Minibinder variants against a Bacillota MerR-type protein

The target is an HTH merR-type domain-containing protein from Bacillota.

Target sequence: MKQYKPKEFSEMLLNVSVKTLRRWDNQGVLPAYQNPKGRRYYTEEQYKEYMGMKEELVQDLISIIHVFSCRIYELRKYKKKMSEDGDL

Starting minibinder sequence: SEKAKRRAEINKLIPELEATNAEGLALVKDFLDDLAAHGKKGFSLSTLMGYSKKMGKAKKASNELIAQINALFAQ

This is the structural model for those sequences.
């Protein structure tokens, strides 16, 4: 089972500091394991979990993109209704 | 004159919806440009959460304006 020290793991995650990993551990968002000496480490399974969280956020953002793309049609519809009612 | 008041309110809200949608589309462009440049692996969770917060706020504002305009048309 591959284990990573906090600095190694932070580098694997790109743009995540050791301080951020400590905060996530304290909050329970991504808790670290501890060896018998009490030093924190992370696992390959936790790397996969982190990447799954990123993928979920990407999919949520794609859903939001669809909303904004559709608004052009709704704006056109509203403007047409206002002109059809006559005497703005 | 209730009709005139509703129309005046709708005419005020439509530009606000346009502005909110333009902000959302600008954020979309930034996100898609970053995605094309870096791929999914080039994003930190923090960067994605930042986009999610900004785009989510713009979506919420847009949905509230849509609801207001639809309610005024239904009166």
């Amino acid at each position: 089972m591959k284990q990573y020290k906090p600095k190694e793991f932070s580098e694997m995650l790109l743009n995540v500091s050791v301080k951020t990993l400590r905060r996530w551990d304290n909050q329970g968002v991504l808790p670290a394991y501890q060896n018998p000496k009490g030093r924190r480490y992370y696992t390959e399974e936790q790397y996969k979990e982190y990447m799954g969280m990123k993928e979920e956020l990407v999919q949520d953002l794609i859903s939001i993109i669809h909303v904004f793309s559709c608004r052009i049609y709704e704006l056109r519809k509203y403007k047409k209704k206002m002109s059809e009612d006559g005497d703005l | 004159s209730e009709k005139a008041k509703r129309r005046a309110e709708i005419n005020k809200l439509i530009p606000e919806l346009e502005a909110t949608n333009a902000e959302g589309l600008a954020l979309v462009k930034d996100f898609l440009d970053d995605l094309a440049a870096h791929g999914k692996k080039g994003f930190s969770l923090s960067t994605l959460m930042g986009y999610s917060k900004k785009m989510g706020k713009a979506k919420k504002a847009s949905n509230e304006l849509i609801a207001q305009i639809n309610a005024l048309f239904a009166q």

All structures and outcomes described here are predictions from a structural model, plausible but not verified by experiment.

The first candidate carries R7V in the binder's first helix and is far less likely to bind, by the model. R7 lies against target M82, hydrogen bonds to its backbone and forms a salt bridge with target D85. With valine, the model cannot place the binder reliably. A short, branched side chain may both lack the necessary reach and suit the helix poorly. The starting design is retained.

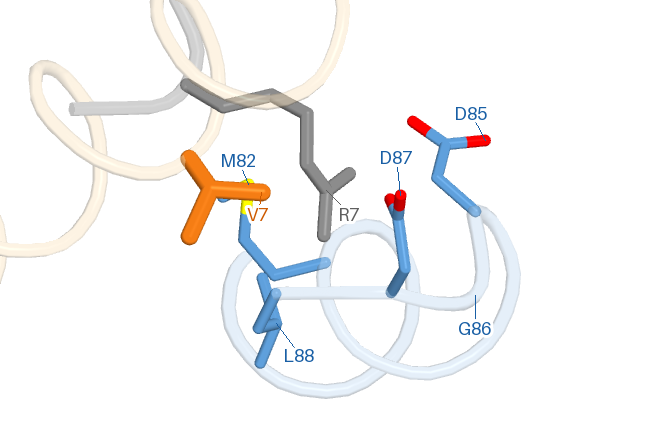
R7V, laid onto the earlier design's pose, with the old side chain gray, the new one orange and target residues including M82 and D85 blue. Dashes in these pictures mark polar contacts in a single prediction; the text follows the consensus of the predictions, so the two can differ.

Y51F, in the second helix, is predicted to be tolerated, without a gain. Either ring contacts target L61, suggesting that the tyrosine hydroxyl contributes little. Y51 stays.

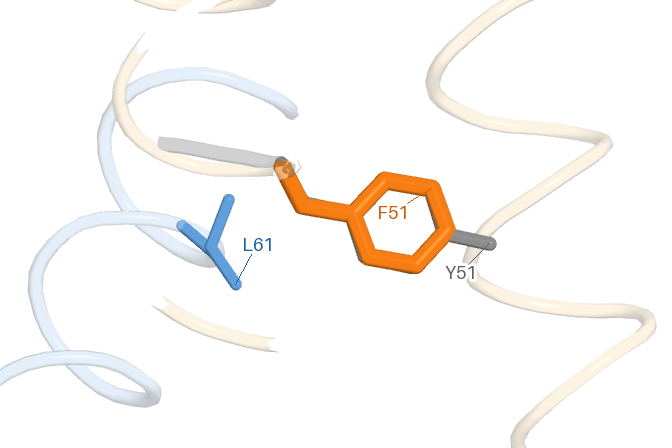
Y51F beside target L61, with the old binder laid onto the new pose.

The second-helix mutation I69V scores about level with the start and is not kept. The smaller valine still reaches target Y78. Elsewhere, binder L25 gains target I72, while binder I14 loses Y78.

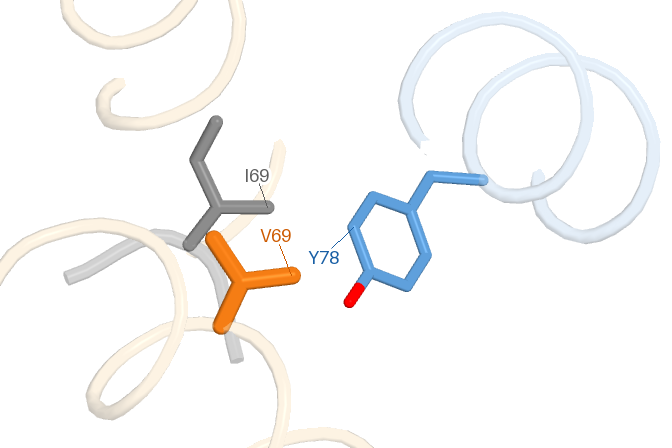
I69V beside target Y78.

At the next position, N70K leaves the predicted chance of binding about the same. A hydrogen bond to target Y78 gives way to a salt bridge with target E74, plausibly an even exchange of polar contacts. The asparagine is retained.

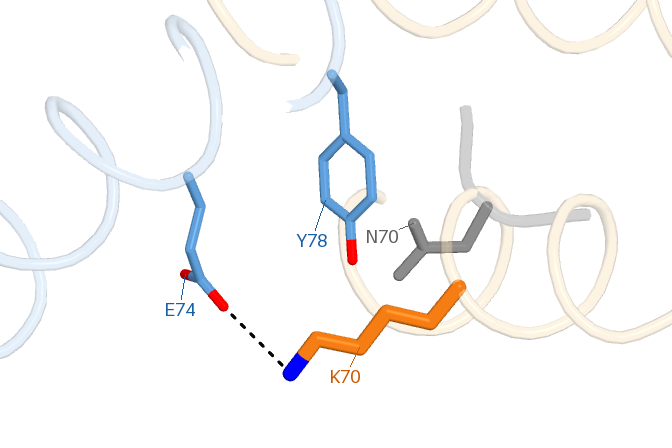
N70K with target E74 and Y78.

F73M, near the end of the second helix, brings no predicted gain or loss and is set aside. Phenylalanine rests against target Y78, K81 and M82, whereas methionine keeps Y78 and K81. New contacts elsewhere, including binder V28 with target F68, may offset the loss of M82.

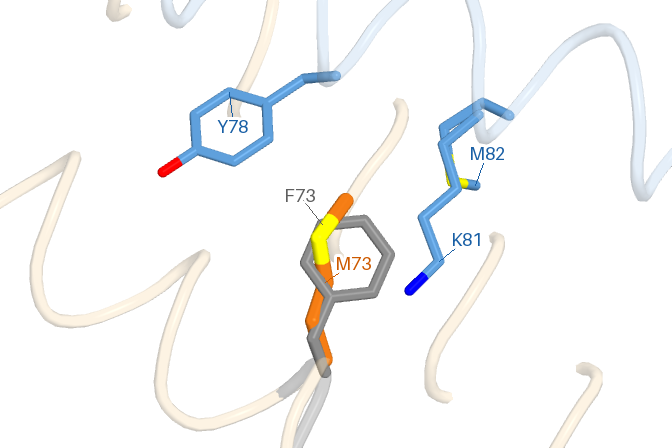
F73M with target Y78, K81 and M82, the old binder laid onto the new pose.

The next candidate combines I10F in the first helix with S52W in the second, and scores much like the start. F10 keeps the isoleucine's contact with target M82 and adds Y78, and W52 settles against target L57, which serine only grazes. However, binder I14 and L17 both lose Y78, and I14 also loses target K79. The larger rings appear to redistribute the packing without improving it, and neither is kept.

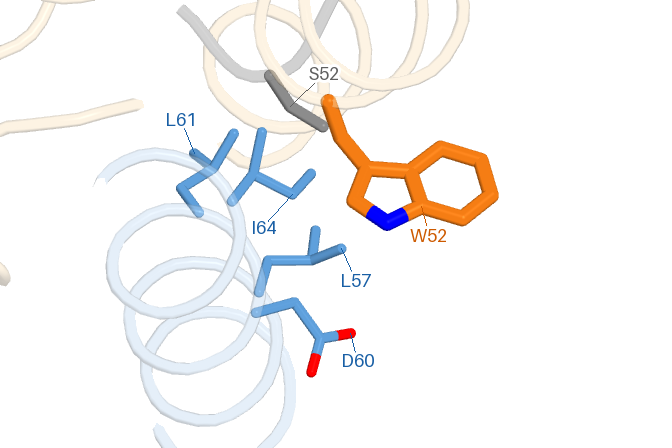
S52W with target L57, D60, L61 and I64.

G56V, in the second helix, is predicted to be neutral. Like glycine, valine only brushes target I64, so the added hydrophobic bulk apparently finds little to cover. G56 remains.

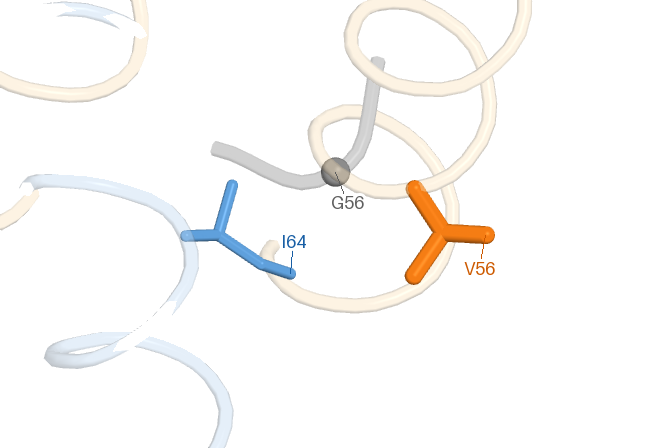
G56V near target I64.

With E18I in the first helix, the design is about as likely to bind as before, by the model. Isoleucine preserves the contact with target L75 but cannot form the glutamate's salt bridge to target K79. That charge pair therefore seems dispensable, although the mutation is not adopted.

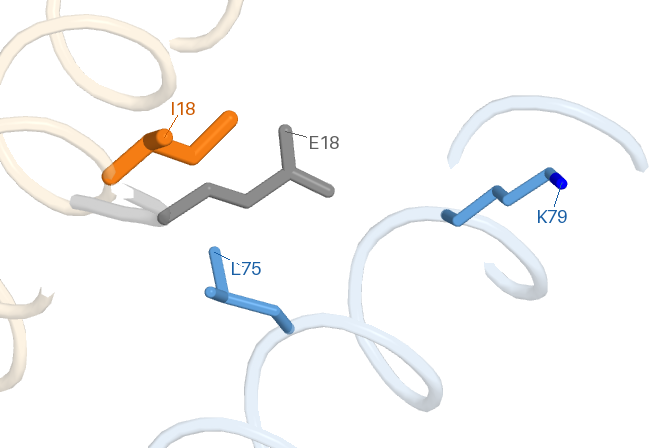
E18I with target L75 and K79.

V28S, further along the first helix, is predicted to be advantageous. Serine contacts target I65, as valine does, and the differences lie elsewhere: binder L25 gains target I72, and binder M55 gains target I65 and F68. A smaller residue may let both helices settle more closely onto this hydrophobic surface. The L25 contact also appears in neutral candidates, making the M55 contacts the likelier explanation. This becomes the best design so far, and V28S is carried forward.

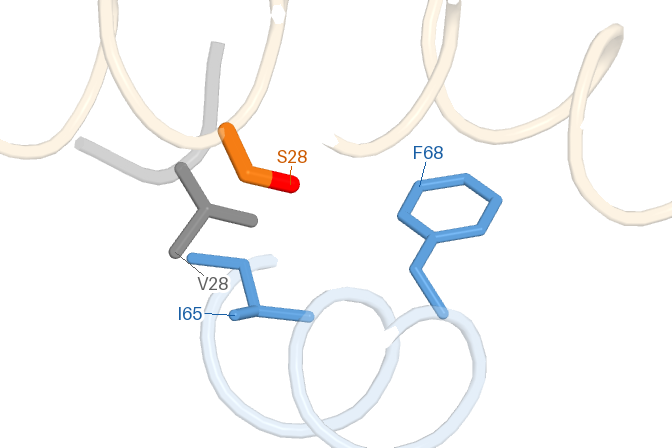
V28S with target I65 and F68.

On that background, R7Y is predicted to be tolerated and is not kept. Here the arginine contacts target M82 and hydrogen bonds to its backbone, but no longer has its salt bridge to target D85. Tyrosine lies against both residues and hydrogen bonds to D85 instead, so a positive charge seems unnecessary.

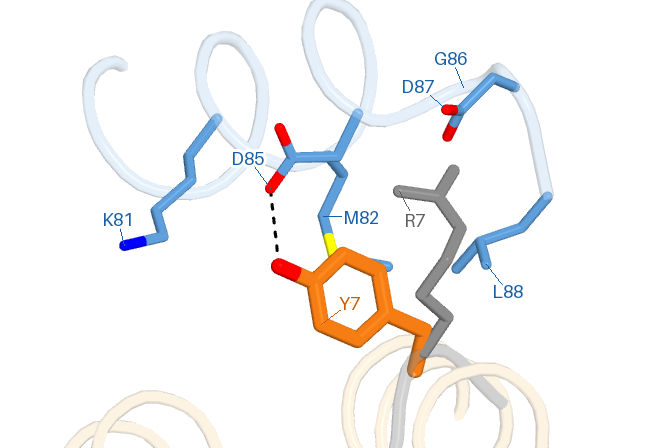
R7Y with nearby target residues, including K81, M82 and D85.

N11M, a helical turn away, scores about level with the best design so far. Methionine makes fuller contact with target M82 than asparagine does, but binder R7 and I10 already touch that residue, perhaps leaving little to gain. N11 stays.

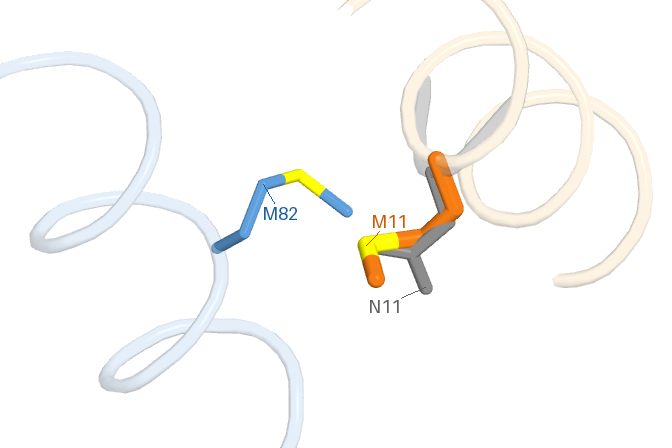
N11M beside target M82.

Pairing I10K in the first helix with F43Y in the loop between the helices produces no appreciable predicted change. Lysine maintains the contact with target M82, presumably through its aliphatic stem. Binder residue 43 hydrogen bonds to target K54 through its backbone with either ring present. Neither mutation is carried forward.

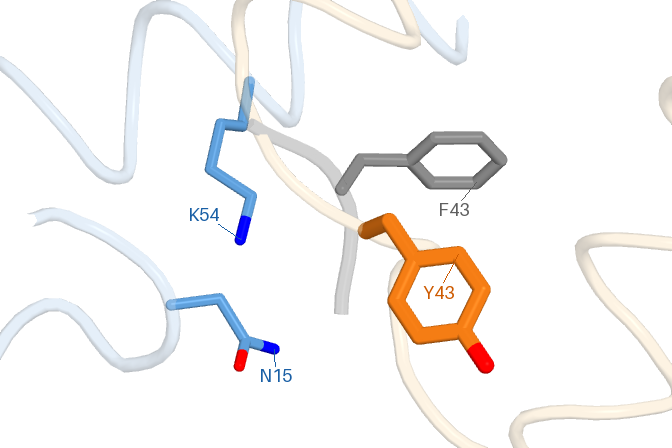
F43Y with target N15 and K54.

R7K scores about the same as the best design so far and is set aside. Lysine loses the hydrogen bond to the backbone of target M82, but still lies against that residue and also reaches target L88. Taken with valine and tyrosine, this suggests that position 7 needs reach more than any particular bond, although valine is tested only on the starting background.

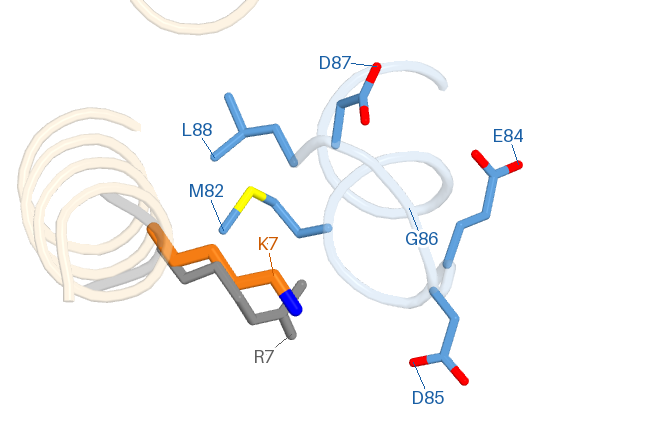
R7K with nearby target residues, including M82, D85 and L88.

Together, K40I in the loop and S46D early in the second helix give a predicted gain. I40 gives up the lysine's salt bridge to target E55, nestles against target K54, E55 and V58, and hydrogen bonds to K54 through its own backbone. Where S46 has no lasting contact, D46 forms a salt bridge with target R23 and both touches and hydrogen bonds to target W24. Binder L45 also gains W24 and loses K54. A hydrophobic residue beside V58 and a carboxylate beside R23 both make chemical sense, but neither mutation is tested alone, so the credit cannot be divided. Both enter the best design so far.

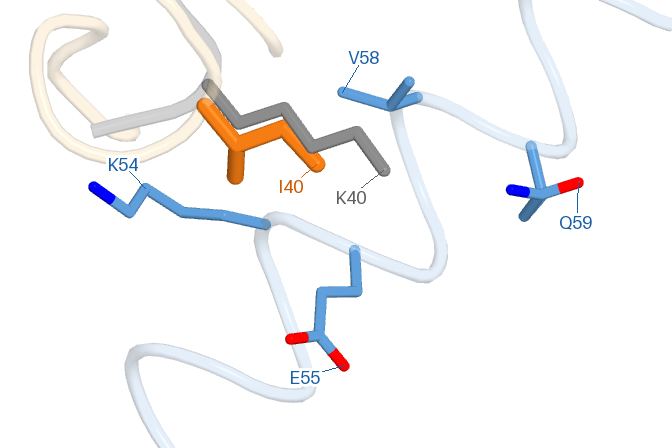
K40I with target K54, E55, V58 and Q59.

L48M and N70I, both in the second helix, are predicted to be tolerated as a pair and are not kept. Methionine covers target K54, L57 and V58, just as leucine does. I70 replaces the hydrogen bond to target Y78 with a nonpolar contact. Gains elsewhere, such as binder L35 against target V58, may balance losses that include the hydrogen bond between the backbone of binder L45 and target Y50.

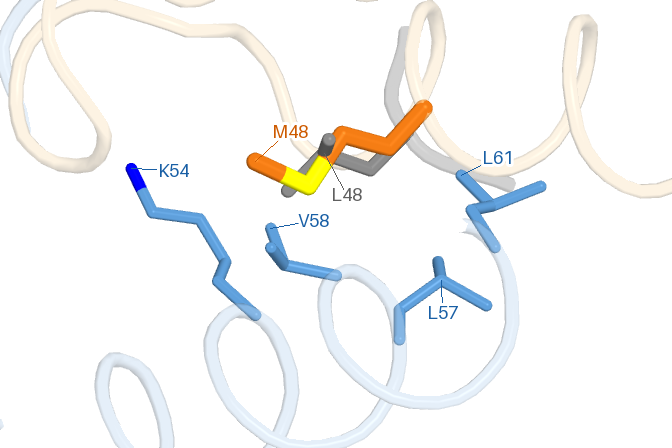
L48M with target K54, L57, V58 and L61.

The loop mutation F43N scores above the best design so far and is adopted. The residue's backbone hydrogen bond to target K54 persists, while binder L35 gains target V58 and binder L45 regains K54. Those same gains occur in the preceding neutral candidate, so the contacts do not explain the result. Asparagine may suit the loop's shape or exposure better than phenylalanine or tyrosine.

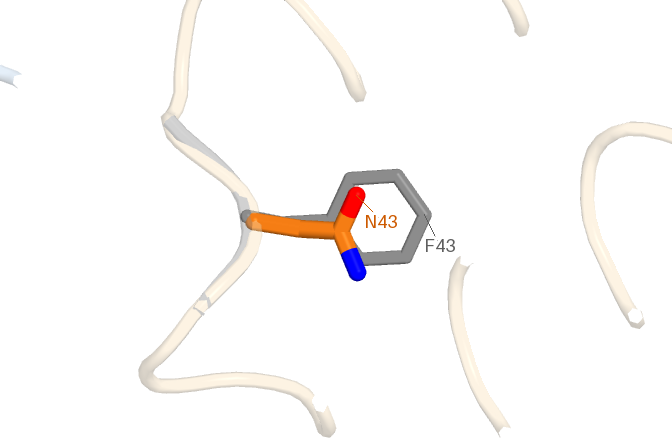
F43N, with no target residue close enough to be drawn.

The best design overall carries V28S, K40I, F43N and S46D. It is far more likely to bind than the start, by the model, and its interface is predicted with confidence.

Final sequence: SEKAKRRAEINKLIPELEATNAEGLALSKDFLDDLAAHGIKGNSLDTLMGYSKKMGKAKKASNELIAQINALFAQ

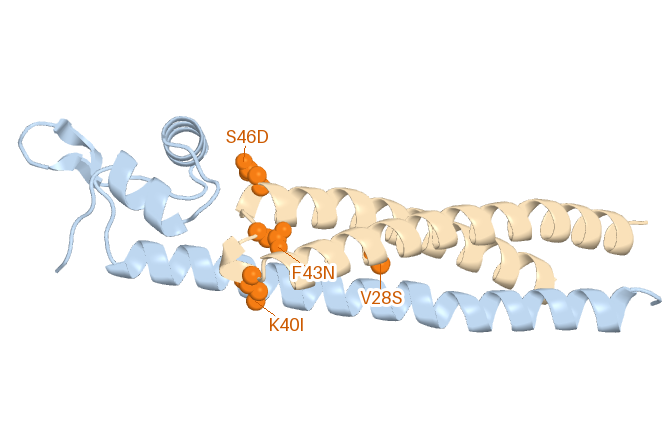
The final complex, with the target pale blue, the binder pale orange and the side chains that differ from the start as orange spheres.

The predictions favor a long, mostly hydrophobic binder face along the target's helical surface. Binder L45 and L48 cover the region around target Y50 to V58, binder L25, F31, L32, Y51 and M55 cover target L61 to I72, and binder I14, L17, I66, I69 and F73 gather around target Y78. Polar contacts supplement this face, including binder N63 with target R71 and the binder's loop backbone with target K54.

Among the varied binder positions, the model prefers a long side chain at 7, a small serine at 28, asparagine over an aromatic ring at 43, and a hydrophobic residue at 40 combined with an acidic one at 46. Conservative changes at 51 and 69 are tolerated, and extra hydrophobic bulk at 10, 11, 52 or 56 brings no predicted benefit in the candidates tested. The change to avoid is a short, branched residue such as valine at position 7.